# Shaping a minibinder for a bacterial cupin domain

The target is a cupin type-2 domain-containing protein from *Parahaliea mediterranea*, and the sequence used may be just one domain of it. Its binding site consists mostly of β-strands, with nearby loops and the N-terminal segment. The binder is a 63-residue miniprotein that meets this site mainly through its first strand and its helix.

Target sequence: MCSLDEIKERLTGEPVEYLEFMRLPSLSCGLYRLGKGSNDMQSPHDDDEVYYVLEGHAMMEIGGERKSVGPGSIVFVGATESHSFFEIDEDMLLLVFFAAASPLVQDSKSRATRYDRFRREAPN

Starting binder: MELIIVVGGKVYVYDIKRRDGRFEVELLERSSEDDSEEQERRIRRYLRLIEKIMEIIERLLNN

Folding the sequences together gives this model.
């Protein structure tokens, strides 16, 4: 596993950026940057998500409630639950984990990459 | 530290701490008082997942 400092060096400096650095059969993790005043540009996901705030402060709207988040906050959002970050008053850096709901009966191809089937079905 | 779980349209807030090599959680608030047995089992599964995720986080922070 790479060190966090090494992973941060791979960020390009864009105000909104997601960099996946770990992928296991049922869990992936990435580094998510949300610059001060940026829009949260996430697409809806069918996976459960866990956020861990490394730096920055913002408000989070989740499940019809609003919670303040800052360094050390951890938030589990069940699949399909609505959520967003707003009032991003400092540059934010987060770890985001995506967890498959049923790893033994699903693979990433049937769930996370079903979308790509319509683009191209190429052999490896 | 504070752990927020959002699932099934409900919000749960826990205090989470490391104690003797394990993570312990204490429920501080929830958005409704009555959970079904299915919801309770789901929450327990999610708490186990969060424990594993916290191990990964600690390794990343301490590498």
């Amino acid at each position: 596993m790479c060190s966090l400092d090494e992973i941060k060096e791979r960020l390009t400096g864009e105000p909104v950026e997601y960099l996946e650095f770990m992928r296991l059969p049922s869990l992936s993790c990435g580094l998510y940057r949300l610059g001060k005043g940026s829009n949260d540009m996430q697409s809806p996901h069918d996976d459960d998500e866990v956020y861990y705030v490394l730096e920055g402060h913002a408000m989070m709207e989740i499940g019809g409630e609003r919670k303040s988040v800052g360094p050390g906050s951890i938030v589990f959002v069940g699949a399909t639950e609505s959520h967003s970050f707003f009032e991003i008053d400092e540059d934010m850096l987060l770890l985001v984990f995506f967890a498959a709901a049923s790893p033994l009966v699903q693979d990433s191809k049937s769930r996370a990459t079903r979308y790509d089937r319509f683009r191209r079905e190429a052999p490896n | 530290m504070e752990l927020i779980i959002v699932v099934g349209g409900k919000v749960y807030v826990y205090d989470i701490k490391r104690r003797d090599g394990r993570f312990e959680v204490e429920l501080l608030e929830r958005s409704s008082e009555d959970d079904s047995e299915e919801q309770e089992r789901r929450i327990r599964r999610y708490l186990r997942l969060i424990e594993k995720i916290m191990e990964i986080i600690e390794r990343l922070l301490n590498n």

Every structure and outcome described here is a computational prediction, not a measurement. Each mutant is made from the baseline, the best design so far, and compared with it. All mutations are in the binder.

## The helix and the sheet it faces

What happens when Val13 to Leu, Glu29 to Tyr and Leu60 to Arg are made together? The mutant scores below the baseline. Near the end of the binder's helix, Leu60 rests against the target's Met1, Phe21 and Leu95, whereas arginine reaches only Met1. Positions 13 and 29, on the binder's other strands, at most graze the target before or after. A charged side chain probably suits the greasy patch around position 60 poorly, although the three mutations cannot be separated.

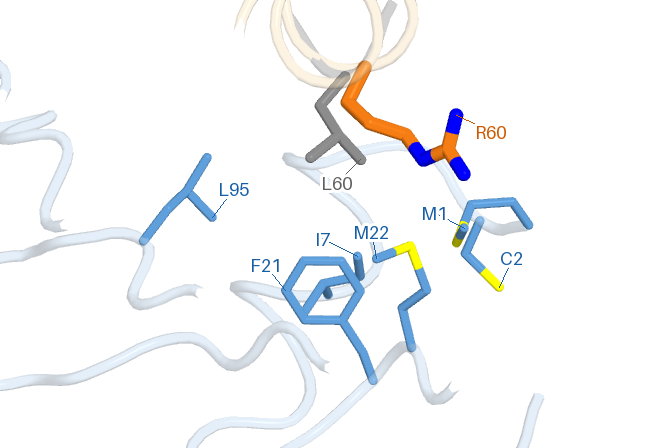
Leu60 to Arg near the target's Met1, Phe21 and Leu95, with the old side chain gray, the new one orange and target residues blue. The close-ups each come from a single predicted structure, whose polar contacts are dashed; the text follows the consensus of the predictions, so the two can differ.

How does the binder fare with Gly9 to Asn, Ile50 to Glu and Ile56 to Asp? It is predicted to bind far worse, and no reliable binding mode emerges. In the baseline, the Gly9 backbone hydrogen-bonds to the target's Glu81, Ile50 leans on its Phe76, and Ile56 meets its Met1, Met22 and Phe97. Carboxylates pay heavily for leaving water, so two on this nonpolar helix face are a plausible cause. Losing a flexible loop glycine may also contribute.

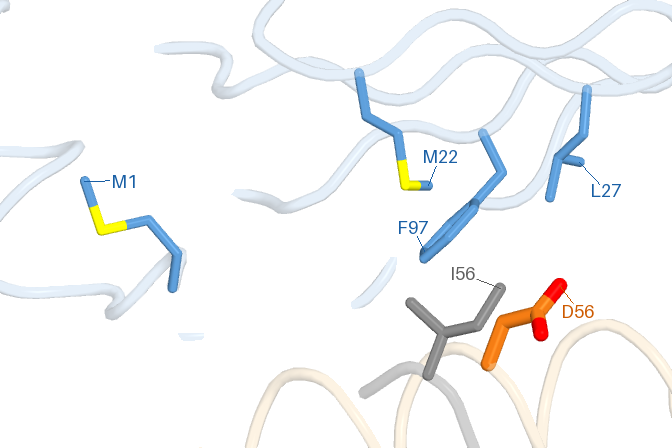
Ile56 to Asp, with the target's Met1, Met22, Leu27 and Phe97.

What does Ile53 to Ser do alone? Predicted affinity decreases. From the middle of the helix, Ile53 spans the target's Leu27, Val50 and Phe97. Serine keeps the latter two but falls short of Leu27, which the binder's Leu49 now touches. A small polar side chain seems to fill this hydrophobic spot inadequately.

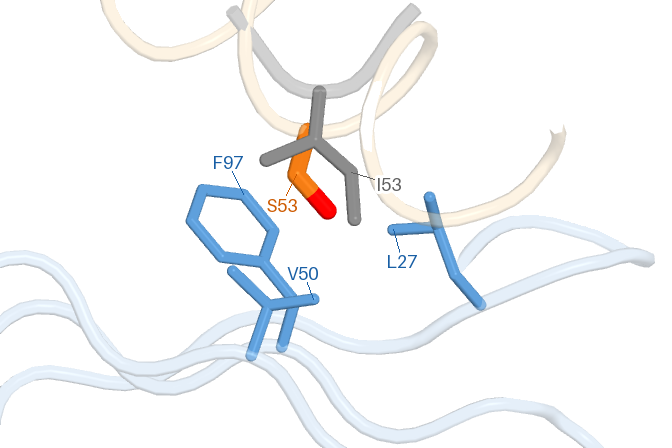
Ile53 to Ser, with the target's Leu27, Val50 and Phe97.

What follows from Ser31 to Lys with Tyr46 to Phe? The pair gives a predicted loss. Loop residue 31 gives up a faint contact with the target's Glu65, while either ring at helix position 46 lies against the target's Phe76. The missing hydroxyl could matter near the target's Asp48, but the contacts offer no clear explanation.

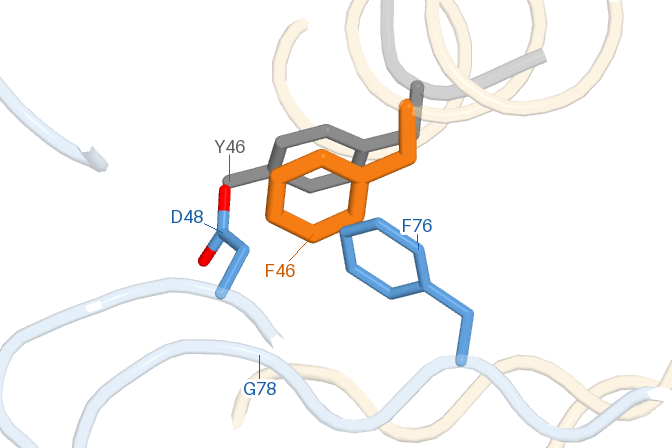
Tyr46 to Phe, with the target's Asp48, Phe76 and Gly78.

## The strands and the neighboring helix face

What is the effect of Val11 to Ile, on the binder's second strand? The mutant scores level with the baseline and is not kept. Both side chains lie against the target's Glu65, so the added carbon apparently finds nothing more to grip.

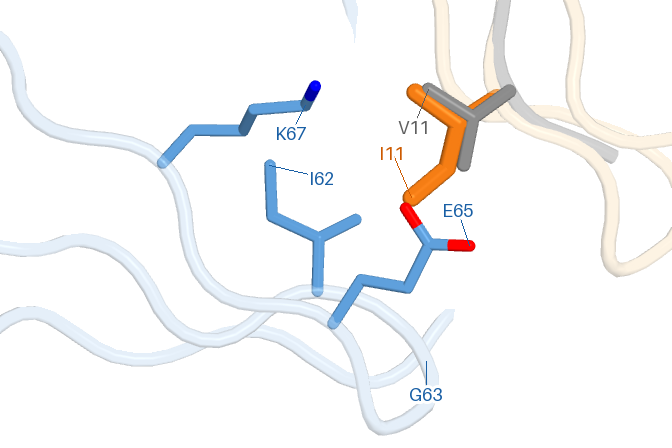
Val11 to Ile, with the target's Ile62, Gly63, Glu65 and Lys67.

How do Glu2 to Asp, Ile5 to Trp and Ile56 to Val combine? They are predicted to destabilize the complex. The binder's first strand pairs with the target's sheet, and position 2 loses its backbone hydrogen bond to the target's Ile74. Tryptophan touches the target's Phe76 as Ile5 does, while the shorter Val56 holds the target's Met22 and Phe97 but misses Met1. The binder's Met54 also leaves Ile74, though its Tyr46 gains a hydrogen bond to the target's Asp48. The bulky indole may disturb the fit, but no mutation is isolated.

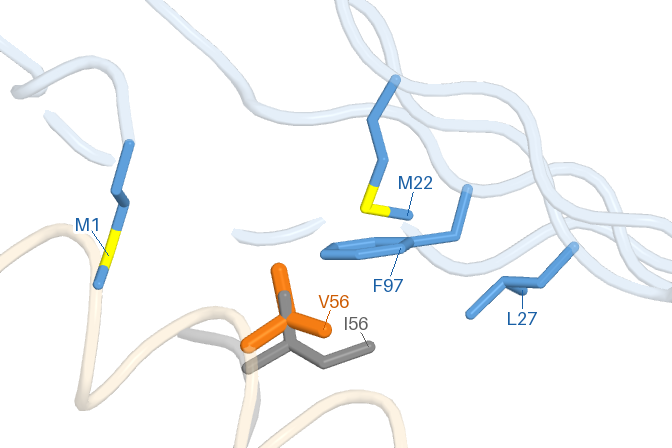
Ile56 to Val, with the target's Met1, Met22, Leu27 and Phe97.

What about Leu60 to His by itself? This mutant is predicted to bind worse. Like arginine, histidine retains the target's Met1 but loses Phe21 and Leu95, and the binder's Leu61 moving onto Leu95 does not make up for it. With nothing else mutated, this is more direct evidence that the patch prefers leucine's nonpolar side chain.

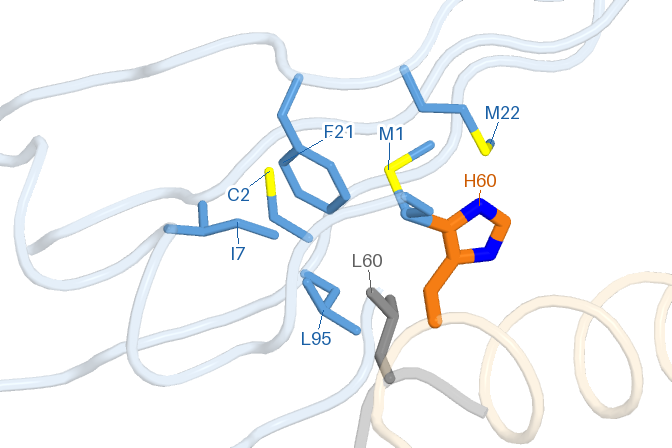
Leu60 to His, with the target's Met1, Phe21, Met22 and Leu95.

What comes of Val6 to Leu with Gly8 to Asn? Predicted affinity increases, and this mutant becomes the baseline. On the first strand, Leu6 preserves valine's backbone hydrogen bonds to the target's Phe76 and Gly78 and its contacts with Ile62 and Glu81, while extending to Gly63 and Val77. In the following loop, Asn8 keeps the backbone hydrogen bond to the target's Glu81. Fuller packing by leucine is a reasonable explanation, though asparagine, which is comfortable in turns, may share the credit.

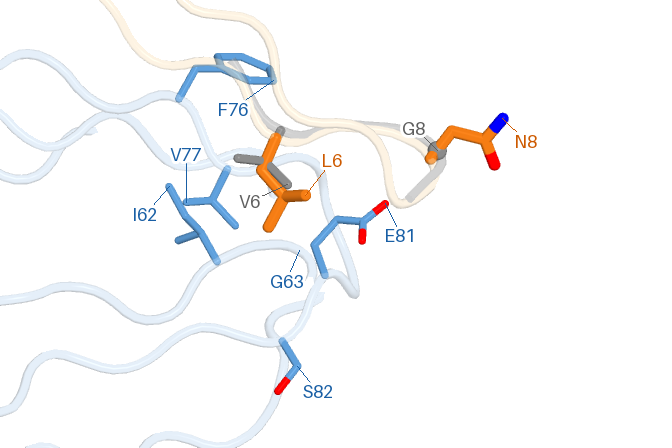
Val6 to Leu and Gly8 to Asn, with the target's Ile62, Gly63, Val77 and Glu81.

Where do Ile5 to Ala and Leu60 to Gln lead? They bring a large predicted loss. Alanine still touches the target's Phe76, but with far less surface to offer. Glutamine abandons the target's Phe21 and Leu95 and only brushes Met1 and Met22. The binder's Ile50 also comes off Phe76, and its Ile56 and Ile57 off the target's Phe97. New polar links from its Arg42 and Tyr46 to the target's Asp48 apparently cannot offset so much lost hydrophobic packing.

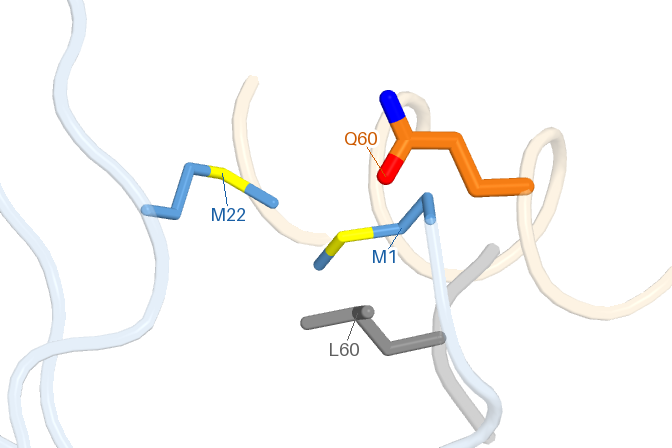
Leu60 to Gln, with the old binder laid onto the new pose and the target's Met1 and Met22 drawn.

And what does Ile5 to Met do? It is predicted to stabilize the complex and is carried forward. Methionine contacts the target's Phe76 just as isoleucine does, so the visible gains lie nearby: the binder's Val7 joins it on Phe76, Tyr46 settles against the target's Asp48, and Ile50 reaches the target's Val50. A flexible, unbranched side chain may let strand and helix seat more closely, in a way that tryptophan or alanine might not.

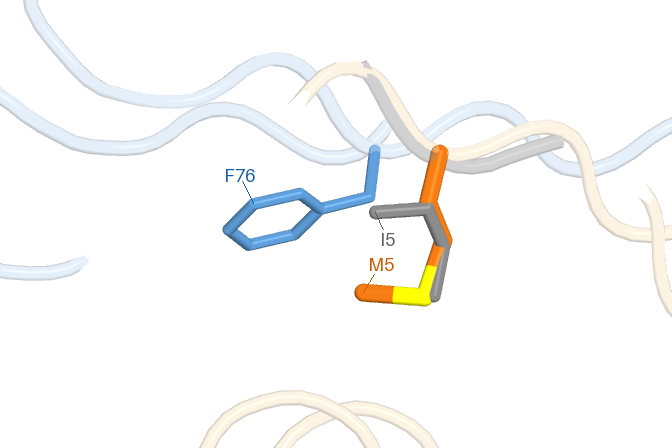
Ile5 to Met, with the target's Phe76.

## Along the helix

What results from Leu3 to Ile, Ile53 to Leu and Ile57 to Trp? The mutant scores below the baseline. Strand position 3 stays on the target's Ile74. Leu53 adds the target's Leu27 to Val50 and Phe97, and Trp57 adds Ile74 and Leu95 to Tyr52 and Phe97. Meanwhile the binder's Ile50 loses the target's Val50 and Phe76. One reading is that tryptophan props the helix up, so that more contacts at one position cost packing at another.

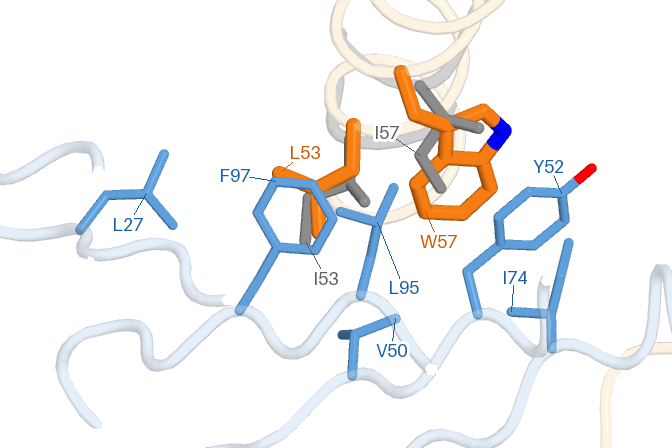
Ile57 to Trp and Ile53 to Leu, with the target's Leu27, Val50, Tyr52, Ile74, Leu95 and Phe97.

How does Ile57 to Val compare? Predicted affinity is essentially unchanged, and isoleucine stays. Valine holds the target's Tyr52 and Phe97 and also touches Leu95, while the binder's Met54 picks up Tyr52. Neighbors seem able to close around a slightly smaller aliphatic residue here.

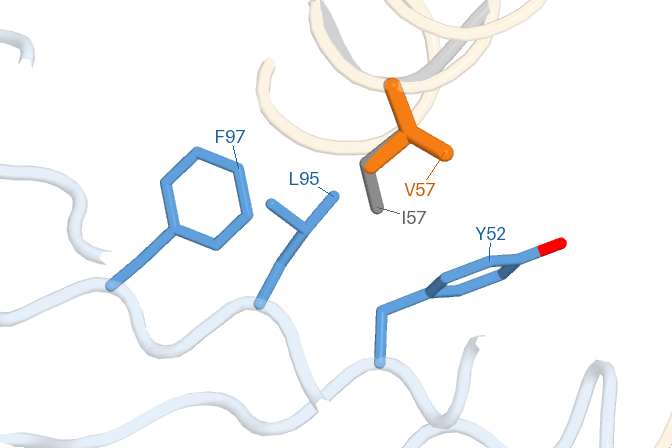
Ile57 to Val, with the target's Tyr52, Leu95 and Phe97.

What do Met1 to Ser, Glu40 to Arg and Tyr46 to Lys do together? They give a predicted gain and enter the baseline. Lys46 forms a salt bridge with the target's Asp48, which tyrosine only rests against in the previous baseline, and still lies along Phe76. Lysine suits this boundary, pairing a hydrocarbon stem with a positive tip. Ser1 has less contact with the target's Ile74 than methionine, and helix position 40 makes no lasting contact either way. The salt bridge is the likeliest source of the gain, though it is not tested alone.

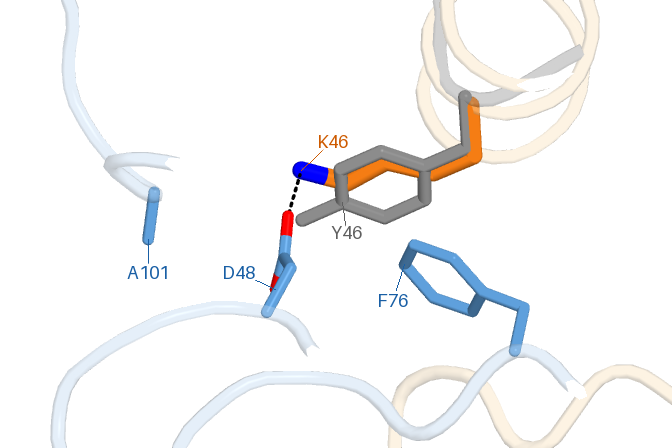
Tyr46 to Lys, with the target's Asp48, Phe76 and Ala101.

## The paired strand and the helix tip

What happens with Leu3 to Trp and Leu6 to Val? Predicted affinity decreases sharply. Trp3 spreads beyond the target's Ile74 onto Val50 and Phe76, while the binder's Ile50 and Met54 lose the target's Val50 and Ile74, respectively. Glu2 also loses its backbone hydrogen bond to Ile74. Valine at position 6 gives up the target's Gly63 and Val77. Since earlier baselines accommodate Val6, tryptophan wedging into the interface probably explains much of the drop.

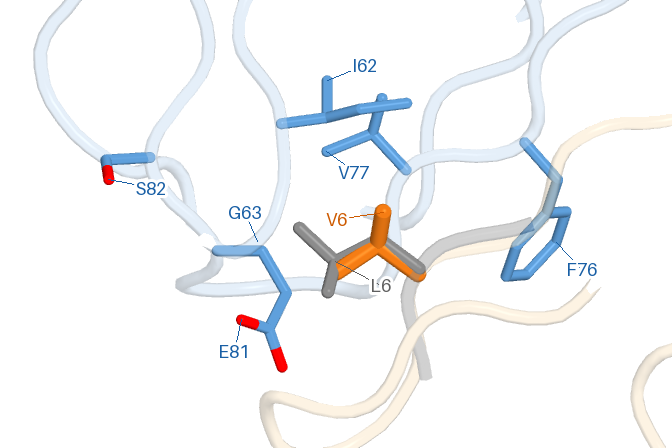
Leu6 to Val, with the target's Ile62, Gly63, Val77 and Glu81.

What does Leu61 to Met change at the helix tip? The mutant scores about the same, so the baseline stands. Leucine leans on the target's Tyr52, whereas methionine merely skims the target's Leu54. This peripheral contact appears to contribute little.

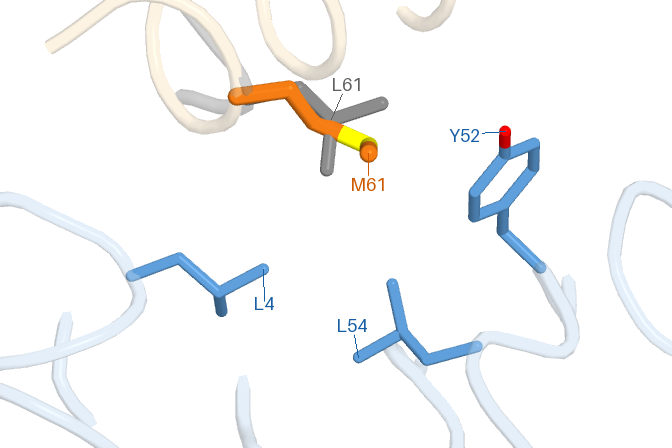
Leu61 to Met, with the target's Leu4, Tyr52 and Leu54.

How does Glu2 to Asp behave alone? It is predicted to bind about as well and is not adopted. The hydrogen bond to the target's Ile74 survives, consistent with its being made by the backbone. This suggests that the earlier loss involving Asp2 owes more to the accompanying mutations, although the baseline has since changed.

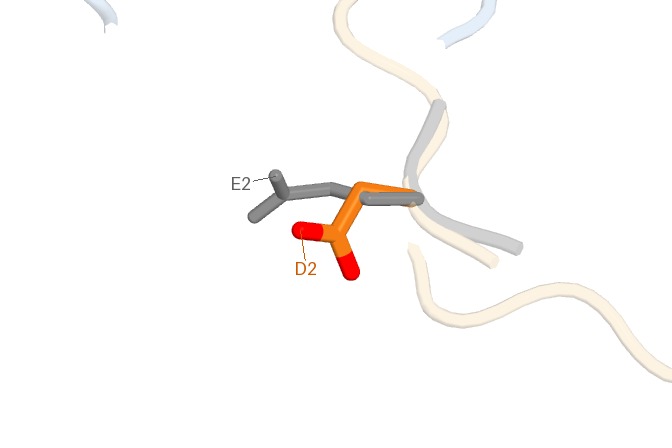
Glu2 to Asp, with no target residue close enough to be drawn.

What is the result of Ile56 to Leu? There is no clear predicted gain or loss, and Ile56 remains. Both isomers sit against the target's Phe97, suggesting that their shared size and hydrophobicity matter more than their branching.

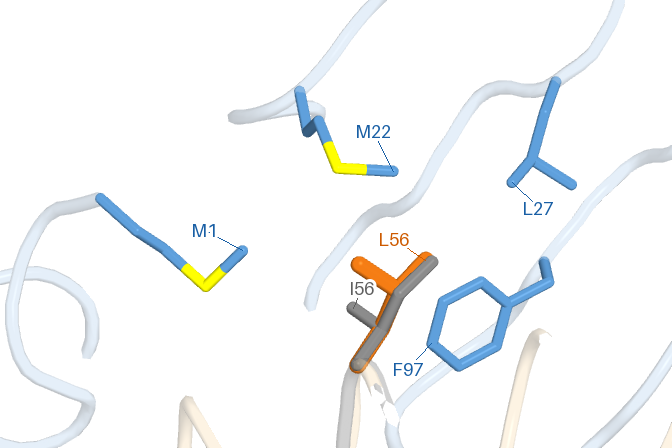
Ile56 to Leu, with the target's Met1, Met22, Leu27 and Phe97.

How do Ile4 to Thr, Leu6 to His and Ile53 to Leu fare? The mutant scores on a par with the baseline, which is retained. Thr4 trades packing on the target's Ile62 and Val75 for a hydrogen bond to Lys67, while the binder's Glu29 loses its salt bridge to that lysine. His6 keeps the target's Ile62 and meets Glu65, but leaves Gly63, Val77 and Glu81. Leu53 again adds the target's Leu27. Positions 4 and 6 keep their backbone hydrogen bonds, so this side of the strand may tolerate polar residues, or gains and losses may cancel.

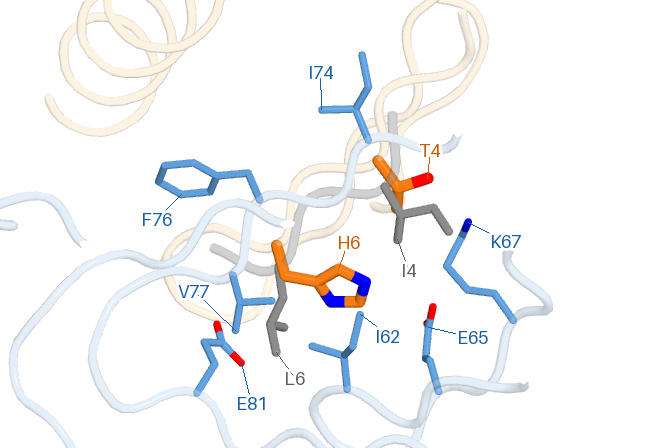
Leu6 to His and Ile4 to Thr, with the target's Ile62, Glu65, Lys67, Val77 and Glu81.

## What the target asks of a binder

The best design carries Met1 to Ser, Ile5 to Met, Val6 to Leu, Gly8 to Asn, Glu40 to Arg and Tyr46 to Lys. It scores far above the starting binder, and its interface is predicted with confidence.

Final binder: SELIMLVNGKVYVYDIKRRDGRFEVELLERSSEDDSEEQRRRIRRKLRLIEKIMEIIERLLNN

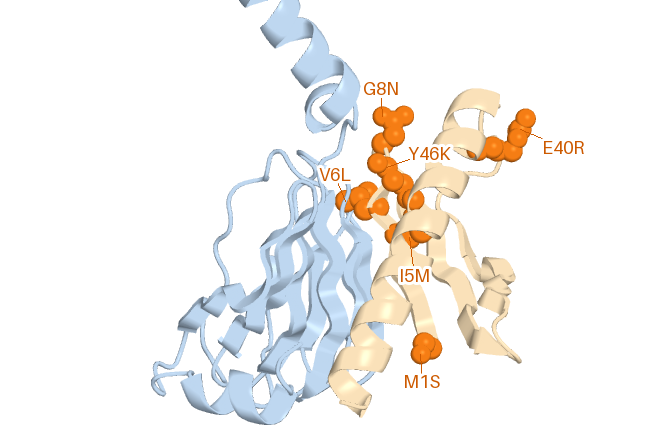
The whole final complex, with the target pale blue, the binder pale orange and side chains that differ from the start as orange spheres.

The predictions favor a strand whose positions 2, 4 and 6 pair through the backbone with the target's Ile74, Phe76 and Gly78, followed by a loop that hydrogen-bonds to Glu81. On that strand they favor leucine at 3 against the target's Ile74, flexible methionine at 5 against Phe76, and leucine at 6 toward Ile62 and Val77, although histidine at 6 is tolerated in one combination.

On the helix, they favor medium-sized aliphatic residues at 50, 53, 56 and 57, covering the target's Val50, Tyr52, Phe76 and Phe97, and leucine at 60 against its Met1, Phe21 and Leu95. Lysine at 46 appears to suit the border between the target's Phe76 and Asp48. Binder positions 2, 11 and 61 accept conservative swaps.

The predictions argue against polar or charged residues on the helix's hydrophobic face, most clearly at 53 and 60. Tryptophan at 3, 5 or 57 is also best avoided: it appears only in combined mutants, but each is predicted to bind worse, and each loses packing elsewhere on the helix.